# Redesigning an antibody Fv against a laminin EGF-like domain-containing protein

The antibody covered a surface made mostly of loops, with short stretches of strand and helix, on its target, a laminin EGF-like domain-containing protein from Bilateria. Lysines and glutamines lay there among hydrophobic side chains. All structures and effects on binding described here were computed, not measured.

Target sequence: MLRLLVACSCHPVGALGKMCNQTTGQCPCKDGVTGLTCNRCAKGYQQSKSPIAPCISKAMFRVGEPKKNS

Starting Fv: VH: DVKLQESGGGLVQPGGSLKLSCAASGFTFSEHDFSWVRQTPEKRLEWVAYINKDGDVIYYPDTVKGRFTISRDNAKNTLYLQMNSLKEDTAMYYCARELDFLSPEDNTEVWGAGTTVTVSS VL: DIQMTQSPSSLSASLGGKVTITCKASQDIILSLAWYQHKPGKGPRLLIHYASTLEPGIPSRFSGSGSGRDYSFSISNLEPEDIATYYCLQRGLPDTFGGGTKLEIK

Predicted starting complex, target first:
Amino acid sequence: MLRLLVACSCHPVGALGKMCNQTTGQCPCKDGVTGLTCNRCAKGYQQSKSPIAPCISKAMFRVGEPKKNS
Amino acid sequence: DVKLQESGGGLVQPGGSLKLSCAASGFTFSEHDFSWVRQTPEKRLEWVAYINKDGDVIYYPDTVKGRFTISRDNAKNTLYLQMNSLKEDTAMYYCARELDFLSPEDNTEVWGAGTTVTVSS
Amino acid sequence: DIQMTQSPSSLSASLGGKVTITCKASQDIILSLAWYQHKPGKGPRLLIHYASTLEPGIPSRFSGSGSGRDYSFSISNLEPEDIATYYCLQRGLPDTFGGGTKLEIK
Repeated sequence: MLRLLVACSCHPVGALGKMCNQTTGQCPCKDGVTGLTCNRCAKGYQQSKSPIAPCISKAMFRVGEPKKNS
Repeated sequence: DVKLQESGGGLVQPGGSLKLSCAASGFTFSEHDFSWVRQTPEKRLEWVAYINKDGDVIYYPDTVKGRFTISRDNAKNTLYLQMNSLKEDTAMYYCARELDFLSPEDNTEVWGAGTTVTVSS
Repeated sequence: DIQMTQSPSSLSASLGGKVTITCKASQDIILSLAWYQHKPGKGPRLLIHYASTLEPGIPSRFSGSGSGRDYSFSISNLEPEDIATYYCLQRGLPDTFGGGTKLEIK
């Protein structure tokens, strides 16, 4: 038989796993990711174009800086 | 219906300026990052500008840095590309809505059909 | 900047056949590679991102593979609608496209 489980809606890219807090529904989020289901970037972060590390700090871009030292 | 439409292309002299527009419809414009990409007469594709949804991360390749300015007006659902000091910039210019890995409804790229810029004396 | 070398520059194939296009990066790009289809009069269409992940709505006869510097893209069971130019793209800042491959169906 089944025990009743809280249905988790963790984002497949943004969350670390599929299991969420049984009381709140909060999914464990990757670095820089936020939201109950880990479906958006936290303040100060933006998407990185990488599903492995989907949010990166905006400070790493140094606004208006298009390149790094080679 | 998710749609991007570029406008503002035309014939311009070397050293001149031109401002492109990209009108968006069918999605929440303010939640997305955008880019401009161009196809040269040699059929090469080149990325030329990026702006994030908050407007506070903007990026250009060296070939256009200092001459091109990307901007957005979320109230008008419109993306812009201001092009100054035009030289070897003849191309078809496309705007593109960037892939969003965290939004399942908005995780696809969308491109316009393009607008032609010709730099000729 | 990263350089992308795409091969071949053009190819011709029969309906129902299979073609393979390759891209080689000047350095390890860690799967940060996409494949695009471009037809005249339309904007480019993303087919595959992150080397092998098919975009929603793209038929499974399109595929991508590779790692490190070496990436491949294949179309099986070629259809007339597949006539197009195909590009790889290394995603980064800057993004870098390959030189393109014009596919014709004979």

Numbering is sequential along each chain and follows no antibody scheme. Each step applied one or more swaps to the parent, the best design up to that point.

## Step 1

Heavy-chain Asp33Thr replaced a CDR-H1 residue that hydrogen-bonded to target Gln47. Its predicted effect on binding was neutral, and the parent stayed. The threonine found no lasting contact, but heavy-chain Asp100 picked up a hydrogen bond to target Gln47, which may have compensated.

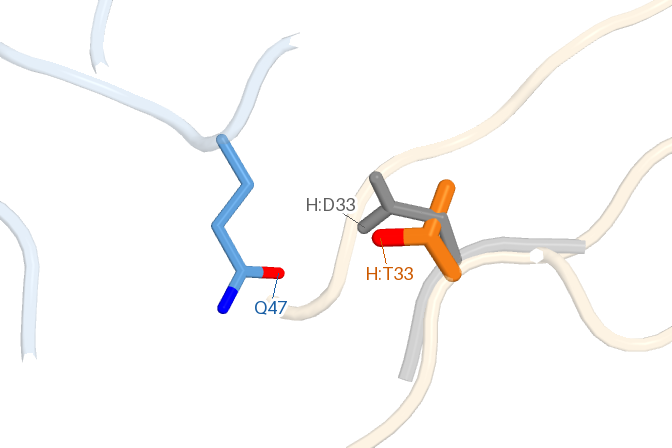
Heavy-chain Asp33Thr beside target Gln47, with the old side chain gray, the new one orange and the target blue. Only one of the repeated predictions is pictured each time, with dashes for its possible hydrogen bonds; a bond that most other predictions lack is treated as absent in the text.

## Step 2

Heavy-chain Asp56Glu and Pro104His came with light-chain Asp95Trp. The heavy-chain aspartate had formed a salt bridge with target Lys58 and the light-chain one with target Lys49, while the proline had no regular partner. This sequence was predicted to bind more loosely and was dropped. Its complex could not be modelled reliably, so the cause remained open.

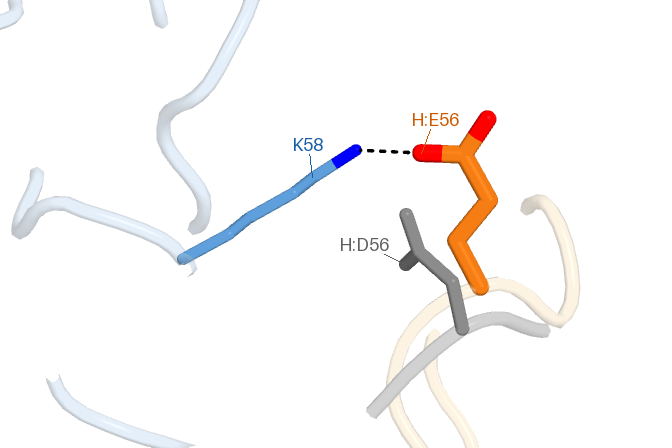
Heavy-chain Asp56Glu beside target Lys58.

## Step 3

Heavy-chain Asp100Gln changed a CDR-H3 residue that only grazed target Gln47. With this swap, the modelled association seemed to improve, and the variant became the parent.

The glutamine hydrogen-bonded to target Gln47 and lay against it, probably helped by the longer reach of its neutral side chain. The antibody also shifted: heavy-chain Leu102 moved its backbone hydrogen bond from target His11 to Gln47, and traded target Val13 for Val33.

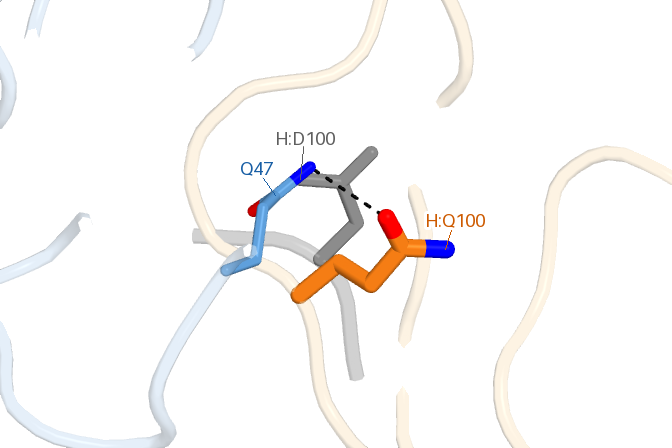
Heavy-chain Asp100Gln beside target Gln47.

## Step 4

Heavy-chain Asp56Ser and Tyr59Phe were combined with light-chain Asp95Asn. The old residues had met target Lys58, Pro66 and Lys49, respectively. Against the parent, the variant was predicted to bind far more weakly and was discarded. No trustworthy binding geometry emerged. Removing both salt-bridging acids was a plausible cause, though neither swap was tested alone.

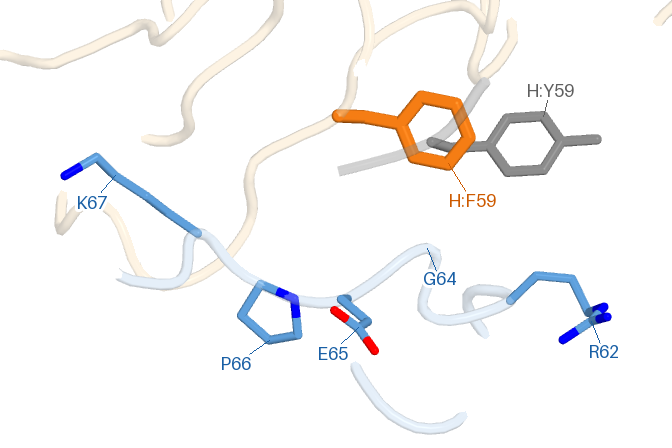
Heavy-chain Tyr59Phe near target Arg62, Gly64 and Pro66.

## Step 5

Heavy-chain Asn52Trp and Phe101Asn accompanied light-chain Arg91Glu. Heavy-chain Asn52 had hydrogen-bonded to target Gln46, the phenylalanine had covered target Val13 and Lys49 through Pro51, and the arginine had touched target Lys49. The Fv became a far weaker predicted binder, so the parent stayed. It could not be placed on the target with confidence, leaving no contacts to explain the loss.

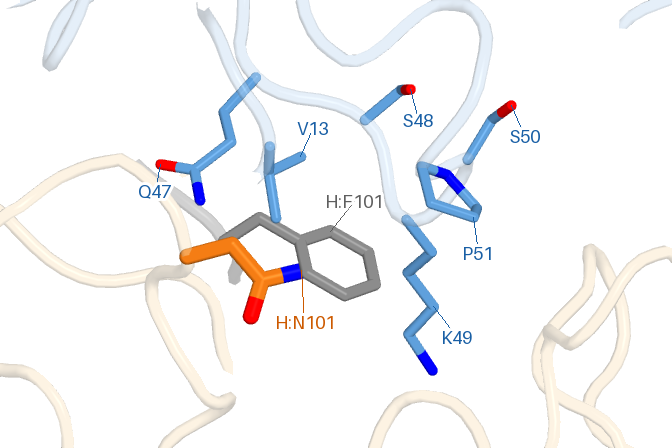
Heavy-chain Phe101Asn near target Val13, Lys49 and Pro51.

## Step 6

Heavy-chain Phe101Leu was paired with light-chain Arg91Tyr. The phenylalanine had rested on target Val13, Lys49, Ser50 and Pro51, while the CDR-L3 arginine had held its positive charge close to target Lys49. The computed effect on binding was positive, and both swaps were carried forward.

The leucine kept the ring's contacts. The tyrosine lay along target Lys49 and hydrogen-bonded to its backbone, although light-chain Asp95 lost its salt bridge to that lysine. Relief of charge repulsion may have helped, but neither swap was isolated.

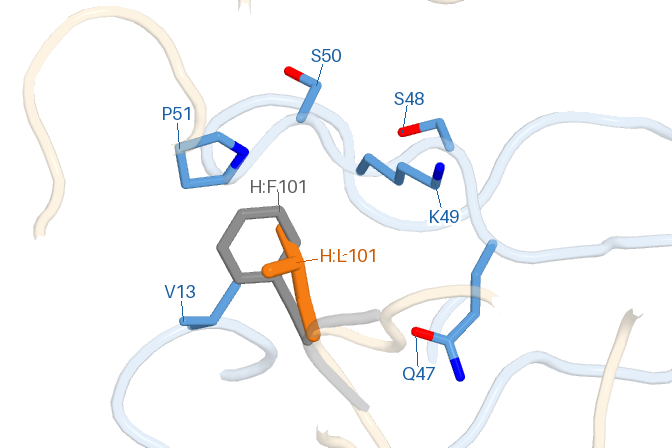
Heavy-chain Phe101Leu near target Val13, Lys49 and Pro51.

## Step 7

Heavy-chain Leu99Pro, Leu101Phe and Leu102Ile altered CDR-H3. The first leucine had brushed target Lys49, the second had covered target Val13 and Lys49 through Pro51, and the third had sat among target His11, Val33, Gln47 and their neighbours. The sequence was predicted to bind far more loosely and was set aside.

The proline pressed against target Lys49, but the phenylalanine missed target Val13, Ser50 and Pro51, and the isoleucine left target His11. Since phenylalanine had fitted earlier, the adjacent swaps may have reshaped the loop.

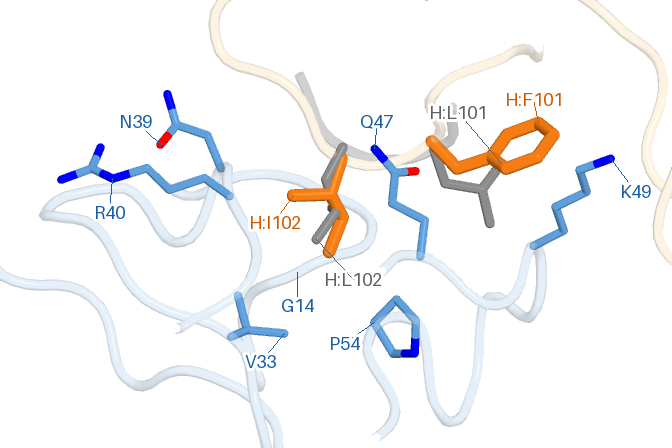
Heavy-chain Leu102Ile and Leu101Phe near target Val33, Arg40, Gln47 and Lys49.

## Step 8

Heavy-chain Tyr59Phe removed the hydroxyl from a CDR-H2 ring resting on target Phe61. The modelled association seemed to hold, and the parent was retained. The new ring only skimmed target Phe61 and Val63, and the hydroxyl appeared dispensable.

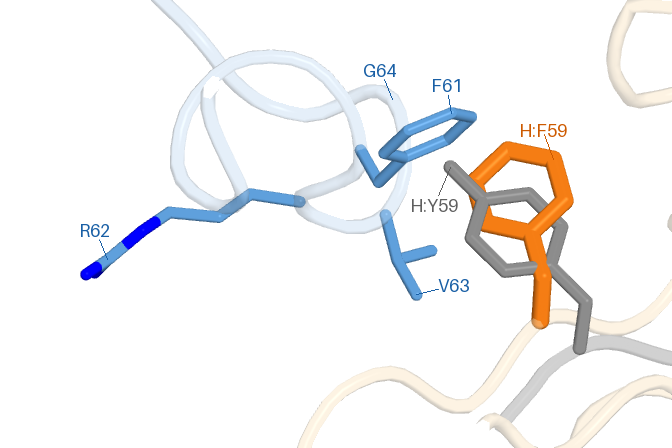
Heavy-chain Tyr59Phe near target Phe61 and Val63.

## Step 9

Heavy-chain Val57Ile enlarged a CDR-H2 side chain nestled against target Gln46, Lys58 and Phe61. Variant and parent were predicted to bind about equally, so the parent stayed. The isoleucine touched the same residues, and a new hydrogen bond from heavy-chain Asp33 to target Gln46 brought no evident benefit.

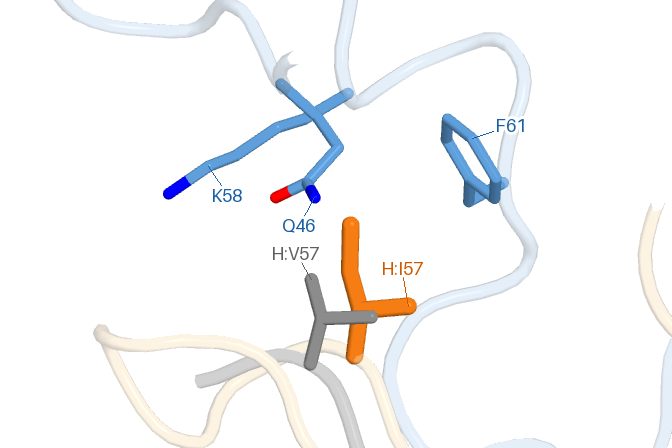
Heavy-chain Val57Ile among target Gln46, Lys58 and Phe61.

## Step 10

Heavy-chain Val57Leu replaced the same valine beside target Gln46, Lys58 and Phe61. The Fv became neither a tighter nor a weaker predicted binder, and the swap was not kept. Leucine reproduced the isoleucine's contacts, suggesting that this site tolerated several aliphatic shapes.

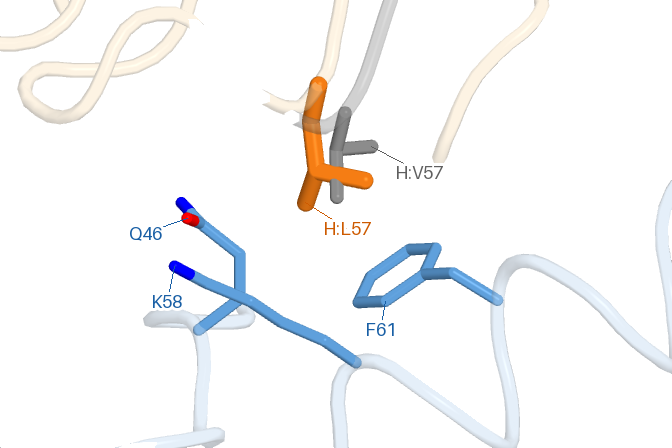
Heavy-chain Val57Leu among target Gln46, Lys58 and Phe61.

## Step 11

Heavy-chain Val57Ile and Tyr59Phe were joined by light-chain Leu93Pro. All three old residues had touched target Phe61. The predicted effect on binding was positive, making this variant the parent.

All three new residues stayed on target Phe61. Both heavy-chain replacements also reached target Arg62, and the phenylalanine met target Gly64. Heavy-chain Tyr50 gained contact with target Phe61, and heavy-chain Asp56 a backbone hydrogen bond to target Arg62. The heavy-chain swaps had each been neutral, so the gain probably required the proline or cooperation among the swaps.

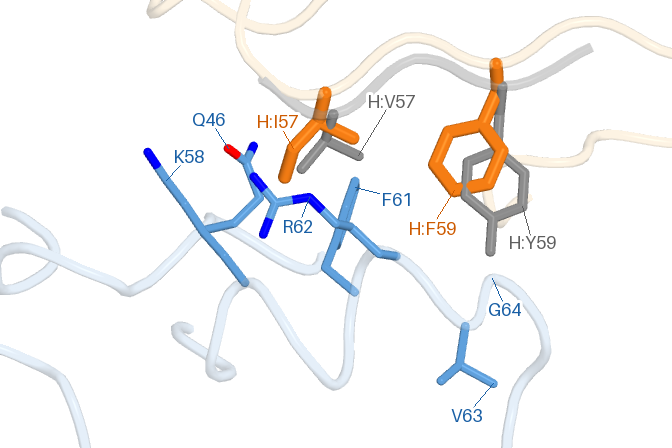
Heavy-chain Val57Ile and Tyr59Phe near target Phe61, Arg62 and Gly64.

## Step 12

Light-chain Gln90Ala shortened a CDR-L3 residue in marginal contact with target Pro66. The sequence was predicted to bind more loosely and was dropped. The alanine had no lasting partner, and contacts from CDR-H2 to target Phe61 and Arg62 thinned. The glutamine may have supported the interface indirectly by shaping its own loop.

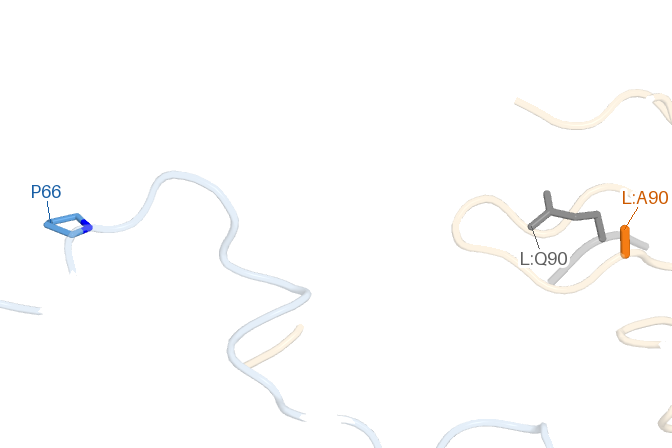
Light-chain Gln90Ala near target Pro66.

## Step 13

Heavy-chain Asp56Glu and Leu101Asp came together. The old aspartate had formed salt bridges with target Lys58 and Arg62, and the leucine had covered target Val13 and Lys49 through Pro51. The modelled association seemed to deteriorate sharply, and the parent stayed.

The glutamate scarcely reached target Lys58, suggesting that geometry mattered as well as charge. The new aspartate kept the backbone hydrogen bonds but lost the packing, as might be expected on a partly hydrophobic patch. Either loss could have contributed.

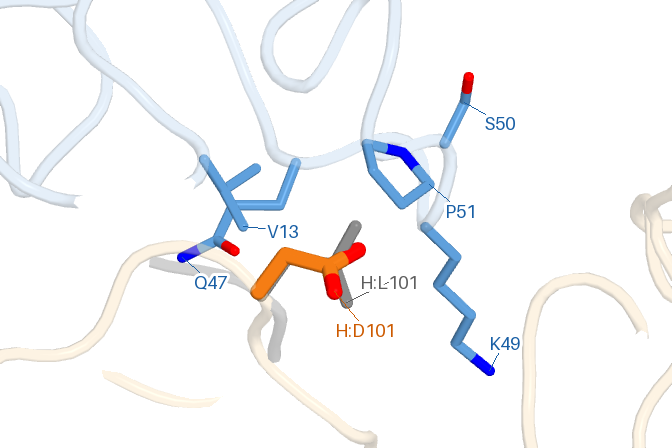
Heavy-chain Leu101Asp near target Val13, Lys49 and Pro51.

## Step 14

Heavy-chain Gln100Tyr replaced the glutamine lying against target Gln47. Variant and parent were expected to bind about the same, and the parent was retained. The ring also lay on target Gln47. CDR-H3 lost backbone hydrogen bonds to that residue while heavy-chain Asp33 gained contact with it, perhaps an even trade.

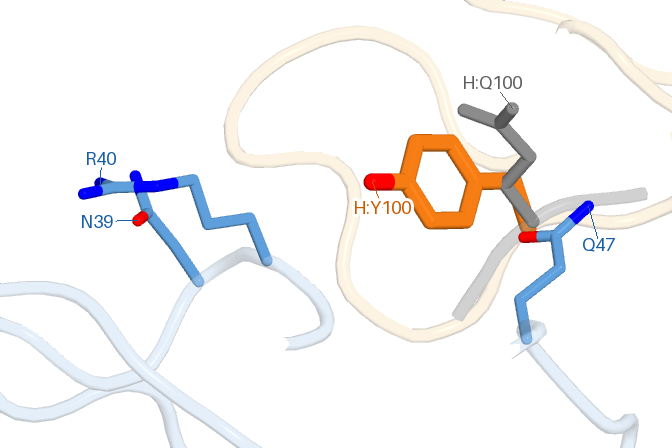
Heavy-chain Gln100Tyr near target Asn39, Arg40 and Gln47.

## Step 15

Heavy-chain Leu101Arg was paired with light-chain Gln90Asp. The leucine had spanned target Val13 and Lys49 through Pro51, and the glutamine had grazed target Pro66. The Fv became a far weaker predicted binder and was discarded.

The arginine kept the leucine's contacts and hydrogen-bonded to the backbone of target Lys49, while light-chain Tyr91 lost its bond there. The aspartate made no stable contact. Positive charge beside the lysine, loss of the glutamine, or both may have been responsible.

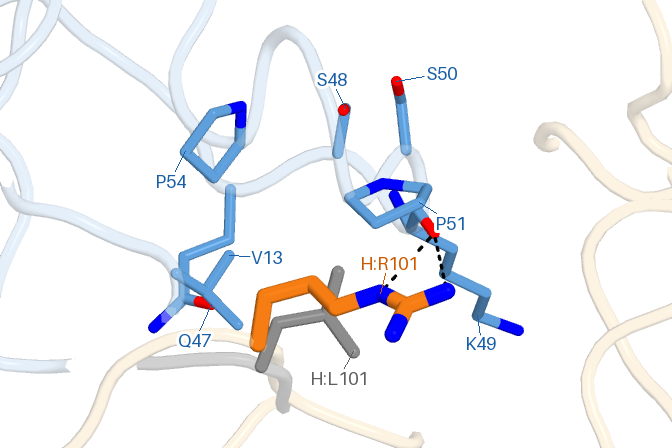
Heavy-chain Leu101Arg near target Val13, Lys49 and Pro51.

## Step 16

Heavy-chain Pro104Asp changed a CDR-H3 residue that just reached target Asn39. The computed association seemed to hold, and the parent stayed. The aspartate hydrogen-bonded to target Asn39, a gain possibly cancelled by the loop's lost backbone bonds to target Gln47.

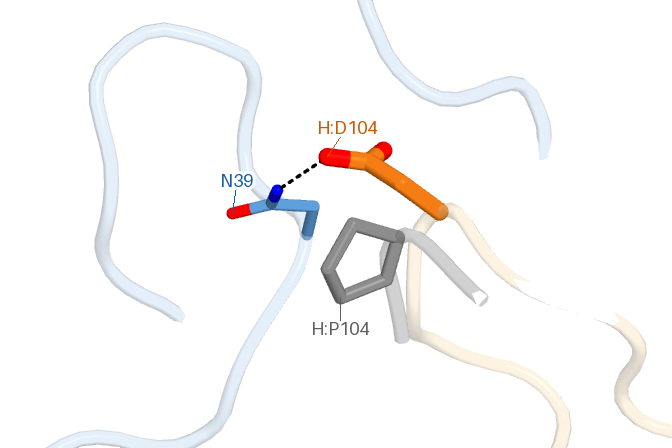
Heavy-chain Pro104Asp beside target Asn39.

## Step 17

Heavy-chain Asp33Arg reversed the charge of a residue that was by then hydrogen-bonded to target Gln46. The variant was predicted to bind more weakly than the parent and was dropped. The arginine lay against target Gln47 and bonded to its backbone, but CDR-H2 lost some packing against target Phe61 and Arg62. Unlike the earlier threonine, it may have been too bulky or too positive for this basic surface.

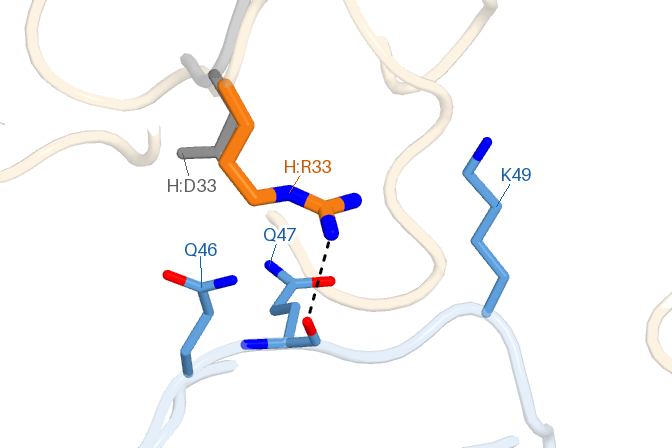
Heavy-chain Asp33Arg near target Gln46, Gln47 and Lys49.

## The best design

The variant from step 11 was the best overall, with far better predicted binding than the start and a confidently modelled interface. It carried heavy-chain Val57Ile, Tyr59Phe, Asp100Gln and Phe101Leu, plus light-chain Arg91Tyr and Leu93Pro.

Final Fv: VH: DVKLQESGGGLVQPGGSLKLSCAASGFTFSEHDFSWVRQTPEKRLEWVAYINKDGDIIFYPDTVKGRFTISRDNAKNTLYLQMNSLKEDTAMYYCARELQLLSPEDNTEVWGAGTTVTVSS VL: DIQMTQSPSSLSASLGGKVTITCKASQDIILSLAWYQHKPGKGPRLLIHYASTLEPGIPSRFSGSGSGRDYSFSISNLEPEDIATYYCLQYGPPDTFGGGTKLEIK

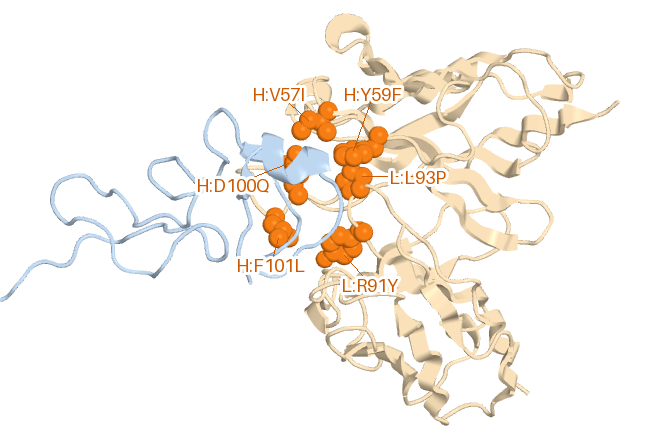
The final complex, with the target pale blue, the binder pale orange and the side chains that differ from the start as orange spheres.

## What the target wants from a binder

The predictions favored a hydrophobic CDR-H3 tip whose backbone hydrogen-bonded to target His11 and Gln47. Heavy-chain Leu101 covered target Val13 and Lys49 through Pro51, and heavy-chain Leu102 sat among target Val33, Asn39, Arg40 and Pro54. At heavy-chain position 100, glutamine did better than aspartate, and tyrosine matched glutamine.

They also favored acids facing the target's basic residues: heavy-chain Asp54 and Asp56 at target Lys58, and heavy-chain Glu98 at target Lys49, with uncharged light-chain Tyr91 alongside. Around target Phe61, they favored a largely nonpolar cluster of heavy-chain Tyr50, Ile57 and Phe59 with light-chain Pro93.

The predictions argued against arginine at heavy-chain position 33 and against removing light-chain Gln90, despite its slight contact with the target. Designs also fared worse when they replaced heavy-chain Asp56, put a polar or charged residue at heavy-chain position 101, or exchanged all three CDR-H3 leucines, although that evidence came only from combined swaps.